User: The target is a bacterial DUF433 domain-containing protein: MPIMATATLDWSDCPLVEVIPGKVSGAPLLKNTRLPVEAITGNYDAFREEGLSPDEAIAETLDCYPEAGLDAIKAILSYRAAHQFQAQL
The starting minibinder is: GPLTIDITPDARGRYRVTLTRDEVEVIAEAARRQTPLRAVVRDGDRVAEAHANPNIRPLDDGGRYRVNLNIYYDDDDRPPIFARADVDLAQ

The two are predicted to dock like this:
């Protein structure tokens, strides 16, 4: 079978993320906001594809959603990086 | 009255917005006051009420500005969106 072992990212262990039924269709949200985590990661990825460095992409992502805060954006991106490489052990 | 915002997709996770000079002035004042704006957002056939959190800053020394709008729909089931316009106020 092809390896699709890169499982769907599970945000339940991220302390900055919450899921609230009936809010943004239950998408993982940055706590105390209506901002989906995917908005942060998606914008960052788009900026990287445009050729921005990681620091530049973070700054531009913060500019899009200043209410997220720099530390939260970095933490979300770090969580994704760490958990995309965690195989089921 | 509320600001009527026409949006179109621009890139992954981003939208473009078209703004008149008068609208940019309203947005700039709201940004200076750090106050949200009432908005009516039009996305193709979809029309919805929202508020927008504005940010505006210069892009360069030529009188060009970048206007960012974080748009939060009144409907809590809809995700917020980010919309942007780069405008020339040199006139």
């Amino acid at each position: 079978m092809p390896i699709m072992a890169t499982a769907t990212l599970d945000w339940s262990d991220c302390p900055l993320v919450e899921v609230i039924p009936g809010k943004v269709s239950g998408a993982p949200l940055l706590k105390n906001t209506r901002l989906p985590v995917e908005a942060i990661t998606g914008n960052y990825d788009a900026f990287r594809e445009e050729g921005l460095s990681p620091d530049e992409a973070i700054a531009e992502t913060l500019d899009c959603y200043p209410e997220a805060g720099l530390d939260a954006i970095k933490a979300i991106l770090s969580y994704r990086a760490a958990h995309q490489f965690q195989a089921q052990l | 009255g509320p600001l009527t915002i026409d949006i179109t997709p621009d890139a992954r996770g981003r939208y473009r917005v078209t703004l008149t000079r008068d609208e940019v002035e309203v947005i700039a004042e709201a940004a200076r006051r750090q106050t949200p704006l009432r908005a009516v957002v039009r996305d193709g056939d979809r029309v919805a009420e929202a508020h927008a959190n504005p940010n505006i800053r210069p892009l360069d020394d030529g009188g060009r500005y970048r206007v960012n709008l974080n748009i939060y729909y009144d409907d809590d089931d809809r995700p917020p969106i980010f919309a942007r316009a780069d405008v020339d106020l040199a006139q």

Model: All structures and binding outcomes here are computer predictions, not measurements.

User: Does N70→F + D77→E + P79→D damage the binder's interface?

Model: Yes, predicted binding suffers badly. In the starting design, strand residue N70 hydrogen-bonds to target E67, while loop residues D77 and P79 rest against target S25 and V24. Phenylalanine cannot make that hydrogen bond, but the mutant has no reliable pose, so the cause is uncertain.

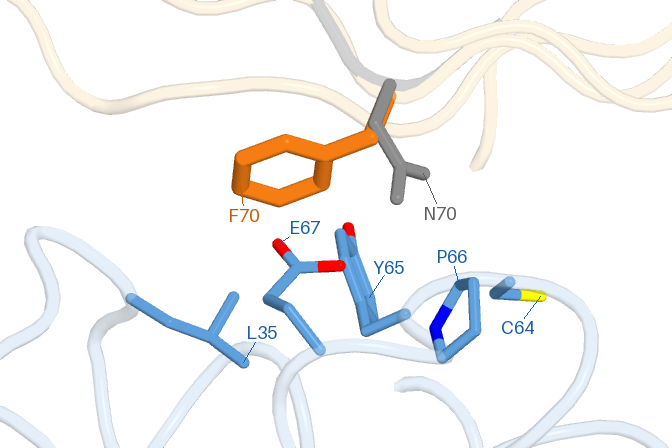
N70→F overlaid on the earlier pose near target Y65 and E67, with the old side chain gray, the new one orange and target residues blue. Only one of the repeated predictions is pictured each time, with dashes for its possible hydrogen bonds; the text goes by what most predictions agree on, which may be fewer bonds.

User: Judge R14→Y + Y73→Q + F82→Y: does binding drop?

Model: Yes, it is predicted to drop. Binder R14 gives up packing on target F47 and a salt bridge to E50, and the tyrosine meets target G42 instead. Binder positions 73 and 82 keep their contacts, making the lost arginine the likeliest cause.

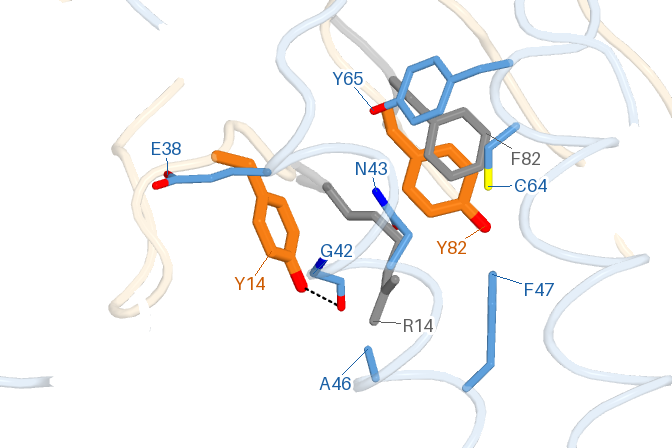
R14→Y and F82→Y near target G42, F47 and Y65, with the old binder overlaid on the new pose.

User: Could R66→A + D76→F + R84→M boost binding?

Model: No, modelled binding falls sharply, with no dependable pose. Binder R66 only grazes the target, but two sets of salt bridges become impossible: binder D76 with target R34, and binder R84 with target E60 and D63. Their separate costs are unknown.

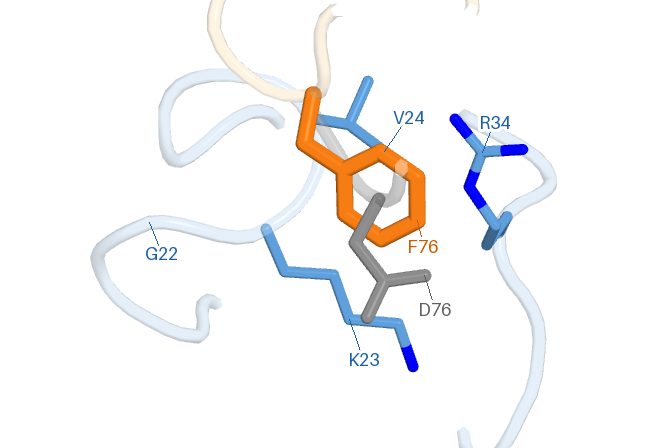
D76→F beside target V24 and R34.

User: Should R14→Q + Y72→L + D75→Y be avoided?

Model: Yes, predicted binding drops. Glutamine lacks the charge to pair with target E50, and leucine lacks the hydroxyl that binder Y72 offers target E67. Binder D75 has little contact to lose. Without a trustworthy pose, these explanations are tentative.

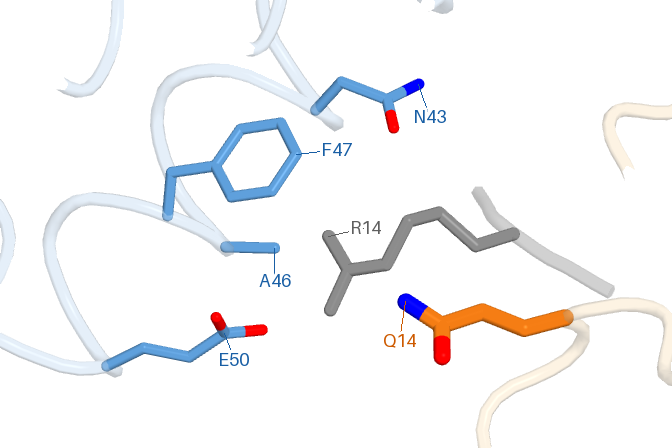
R14→Q overlaid on the earlier pose near target F47 and E50.

User: Would R14→A + R66→E + R84→G harm the interface?

Model: Yes, binding is expected to suffer greatly, and no convincing pose emerges. The binder loses three arginines facing target E50, E60 and D63, and gains a glutamate near E60. That plausibly turns attraction into repulsion.

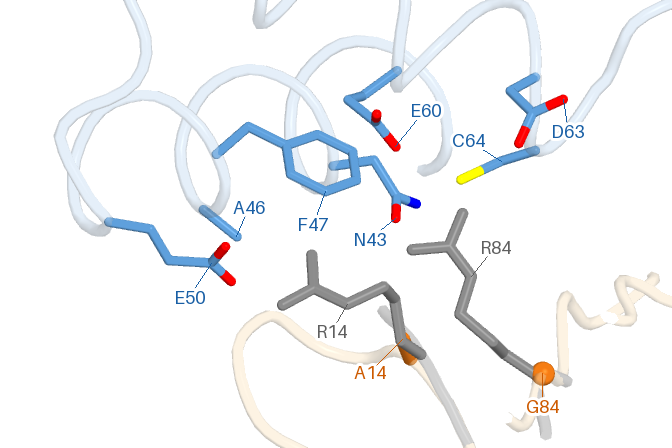
R14→A and R84→G overlaid on the earlier pose near target E50, E60 and D63.

User: How about N68→Y + P79→A: does binding drop?

Model: No, predicted binding climbs steeply, and this becomes the incumbent. Binder position 68, on a strand, trades a hydrogen bond to target D63 for ring packing against D63 and C64. Binder N55 also reaches target P66, although R14 loses its hold on the target. Since A79 only brushes target V24, the tyrosine's broader contact is the likelier source of the gain.

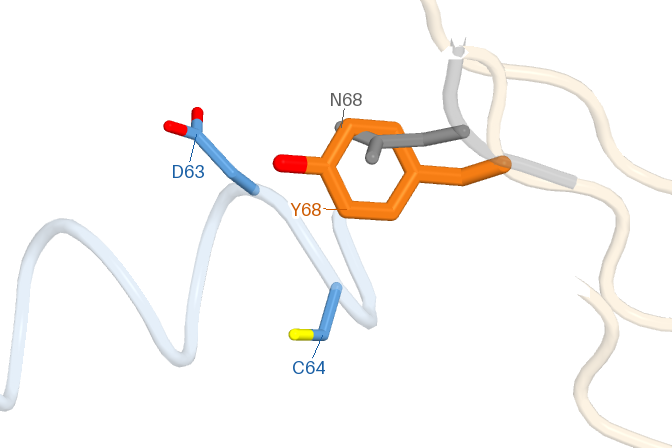
N68→Y beside target D63 and C64.

User: Could R57→K + N70→Q + F82→I strengthen binding?

Model: Yes, it is predicted to, and all three carry forward. Binder K57 keeps the salt bridges to target E60 and D63 and adds packing on D63. The longer Q70 retains hydrogen bonds to target E67 and the C64 backbone while reaching Y65. Binder I82 covers a smaller patch, target C64 and Y65. Elsewhere, binder R14 regains target E50, and R66 and Y68 engage target E60. The credit cannot be divided.

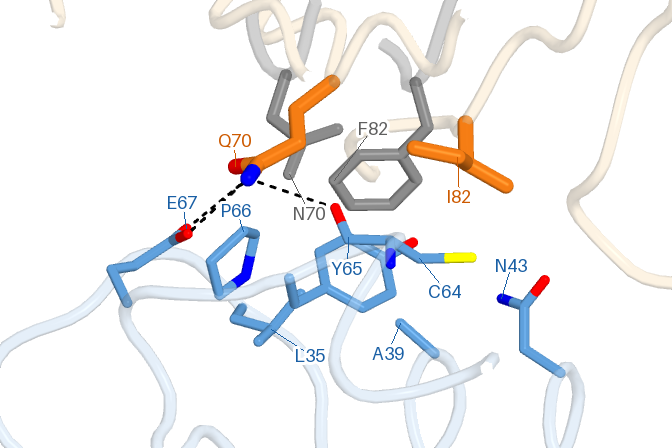
N70→Q and F82→I near target C64, Y65 and E67.

User: Is R66→E + Y68→W + D76→S one to avoid?

Model: Yes, computed binding falls far below the incumbent's, without a reliable pose. Binder R66 pairs with target E60, which glutamate would probably repel. Tryptophan lacks the hydroxyl that binder Y68 presents to that same acid, and serine cannot form a salt bridge with target R34.

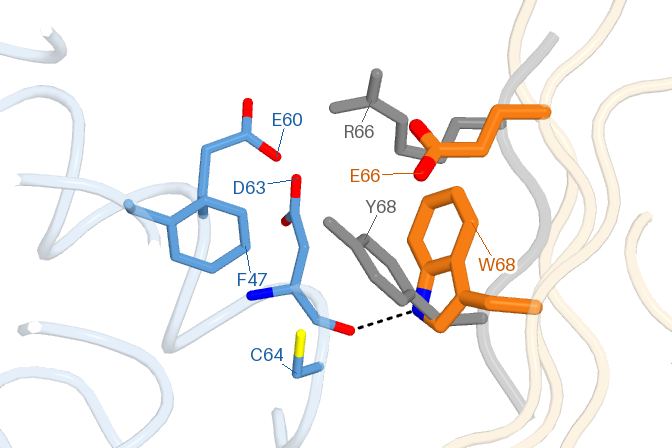
Y68→W and R66→E near target E60, D63 and C64.

User: Does D76→P + D77→N + R78→S damage the interface?

Model: No, it is expected to benefit binding, giving a new incumbent. Binder P76 keeps the backbone hydrogen bond to target V24 without the salt bridge to R34, so that bridge appears dispensable. Binder N77 adds packing on target G22 and another hydrogen bond to S25, while S78, like the arginine, makes little contact. Proline may help by stiffening this loop.

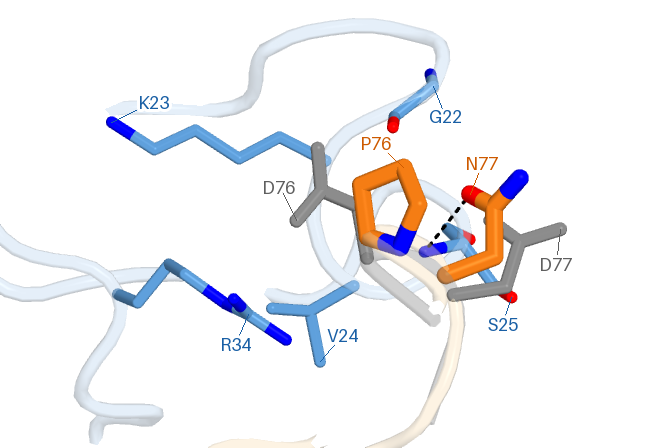
D77→N and D76→P near target G22, V24, S25 and R34.

User: Judge R14→Y + N55→D + N77→T: does binding fall?

Model: Yes, steeply, in the prediction. Binder Y14 still packs on target A46 and F47, but its salt bridge to E50 becomes a hydrogen bond. Binder position 55 lets go of target P66 and the D63 backbone, perhaps because aspartate is unwelcome near that acid. Binder T77 loses target G22 and one bond to S25.

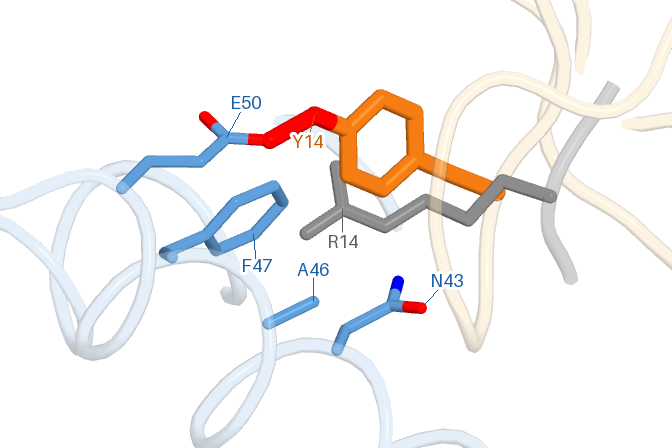
R14→Y near target A46, F47 and E50.

User: Might R12→Y + Y73→V + A79→V improve binding?

Model: No, it is predicted to reduce binding greatly. Binder loop residue R12 lies against target A46 and E50, where tyrosine finds no lasting contact. Binder V73 loses the backbone hydrogen bond to target R34, which glutamine preserved earlier, so branching may disturb the local geometry. Binder V79 adds no real packing.

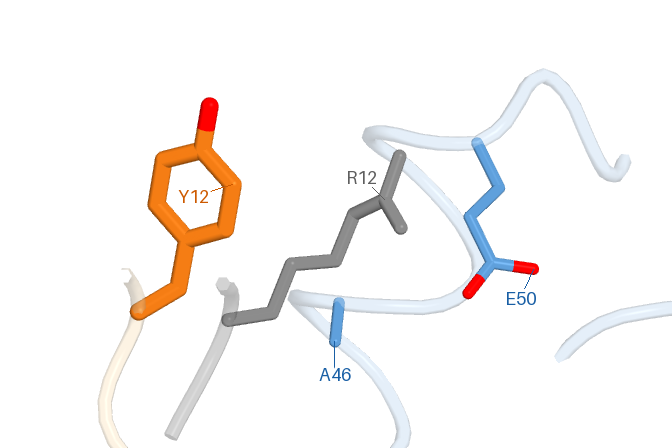
R12→Y near target A46 and E50.

User: Should Y68→N + Q70→F + I82→F be avoided?

Model: Yes, predicted binding drops heavily. Binder N68 only grazes target D63, giving up the tyrosine's contacts with E60 and C64, and binder N55 also disengages. F70 packs on target Y65 but forfeits both hydrogen bonds. F82 keeps the isoleucine's partners, so the other two substitutions look more responsible.

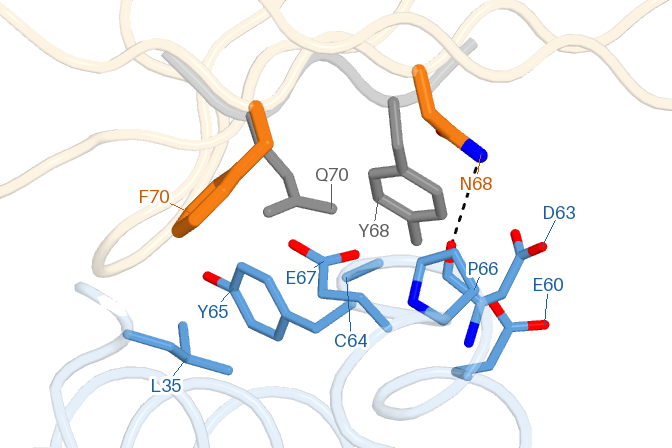
Q70→F and Y68→N near target E60, D63, Y65 and E67.

User: Would R12→G + Q70→R + D75→E hurt the interface?

Model: Yes, computed binding suffers badly. Glycine removes the packing on target A46 and E50. Binder R70 gains a salt bridge to target E67 but loses the hydrogen bond to the C64 backbone. E75 keeps its backbone bond to target R34, yet neighboring P76 and N77 release target V24 and G22. An added charge pair does not guarantee a gain.

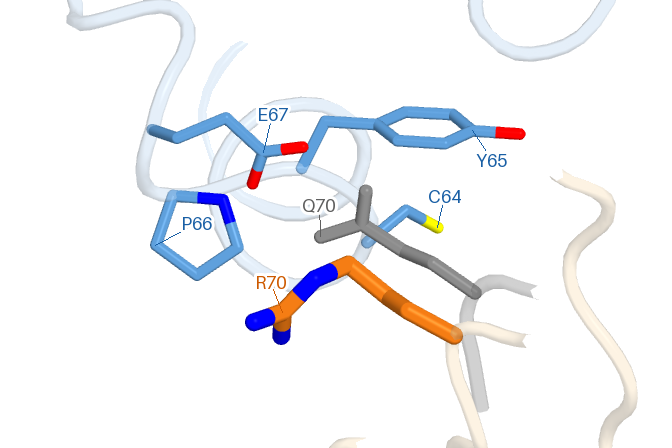
Q70→R near target C64, Y65, P66 and E67.

User: With Y68→N + N77→D, does binding drop?

Model: Yes, modelled binding drops sharply. Both substitutions restore starting residues. Binder N68 again hardly reaches target D63, while D77 loses target G22 and one hydrogen bond to S25. Two separate patches loosen, so either could explain the fall.

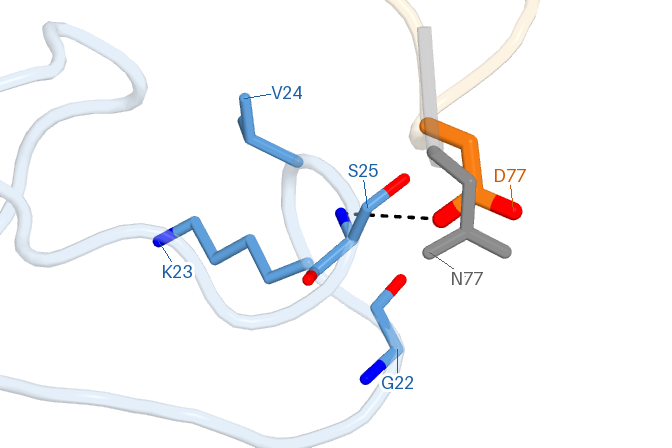
N77→D near target G22 and S25.

User: Could R14→L + N77→F + A79→S boost binding?

Model: No, it is expected to weaken binding. Binder L14 packs on target N43 and F47 but cannot pair with E50. F77 still touches target G22 and bonds to S25 through its backbone, and S79 remains peripheral. The missing charge at 14 is the most plausible cost.

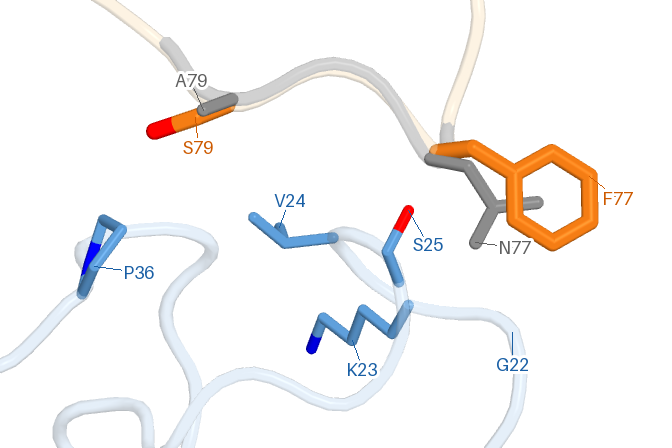
N77→F and A79→S near target G22, V24, S25 and P36.

User: Is R14→K + Y72→F + S78→G best avoided?

Model: Yes, predicted binding drops a long way. Binder K14 keeps the salt bridge to target E50 but loses N43, A46 and F47, suggesting that charge alone cannot replace arginine's flat, hydrogen-bonding tip. Binder F72 still packs on target R34 but has no hydroxyl for E67. Glycine may also loosen the loop.

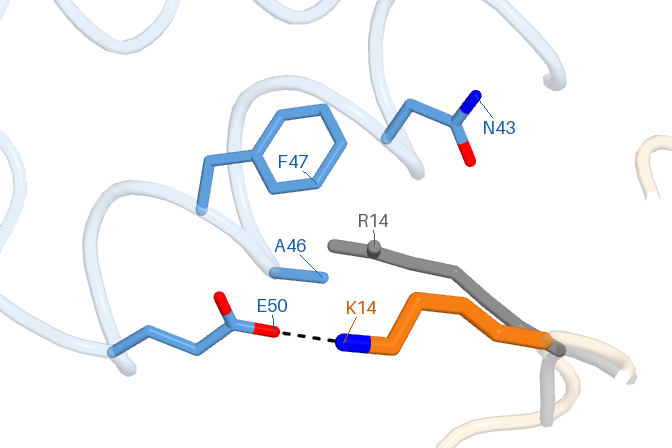
R14→K near target N43, A46, F47 and E50.

User: Does Y68→S + I82→F damage the interface?

Model: Yes, modelled binding suffers severely. Binder S68 makes no stable contact, and N55 again loses target D63 and P66. F82 still meets target C64 and Y65, so the missing tyrosine is the stronger suspect.

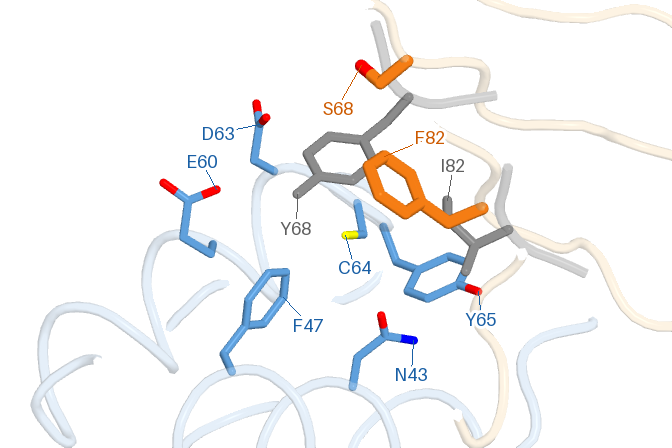
I82→F and Y68→S near target E60, D63, C64 and Y65.

User: Which design comes out best, and what does this target want?

Model: The best combines N68→Y + P79→A, R57→K + N70→Q + F82→I and D76→P + D77→N + R78→S. It has a confidently modelled interface and is predicted to bind far better than the start.

Its sequence is: GPLTIDITPDARGRYRVTLTRDEVEVIAEAARRQTPLRAVVRDGDRVAEAHANPNIKPLDDGGRYRVYLQIYYDDPNSAPIIARADVDLAQ

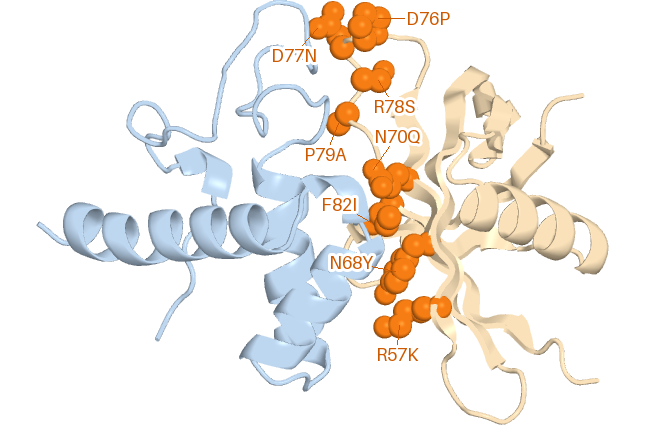
The final complex, with the target pale blue, the binder pale orange and side chains that differ from the start as orange spheres.

Substitutions always come in groups here, so individual preferences are inferences. Along the target's E60 to E67 stretch, the predictions favor a binder with tyrosine at 68 for packing and hydrogen bonding, flanked by positive K57 and R66. They favor neutral hydrogen-bonding side chains at N55, Q70 and Y72, with hydrophobic I82 against target C64 and Y65.

Around target A46, F47 and E50, they favor binder arginines at 12, 14 and 84. At the target's G22 to S25 loop and R34, backbone fit seems to matter more than charge, with binder Y73, D75, P76 and N77 supplying backbone hydrogen bonds and P80 packing on target V24 and P36.

The predictions disfavor shrinking binder position 68, replacing R14, removing the hydrogen-bonding groups at 70 and 72, and placing acids opposite target E60 and D63.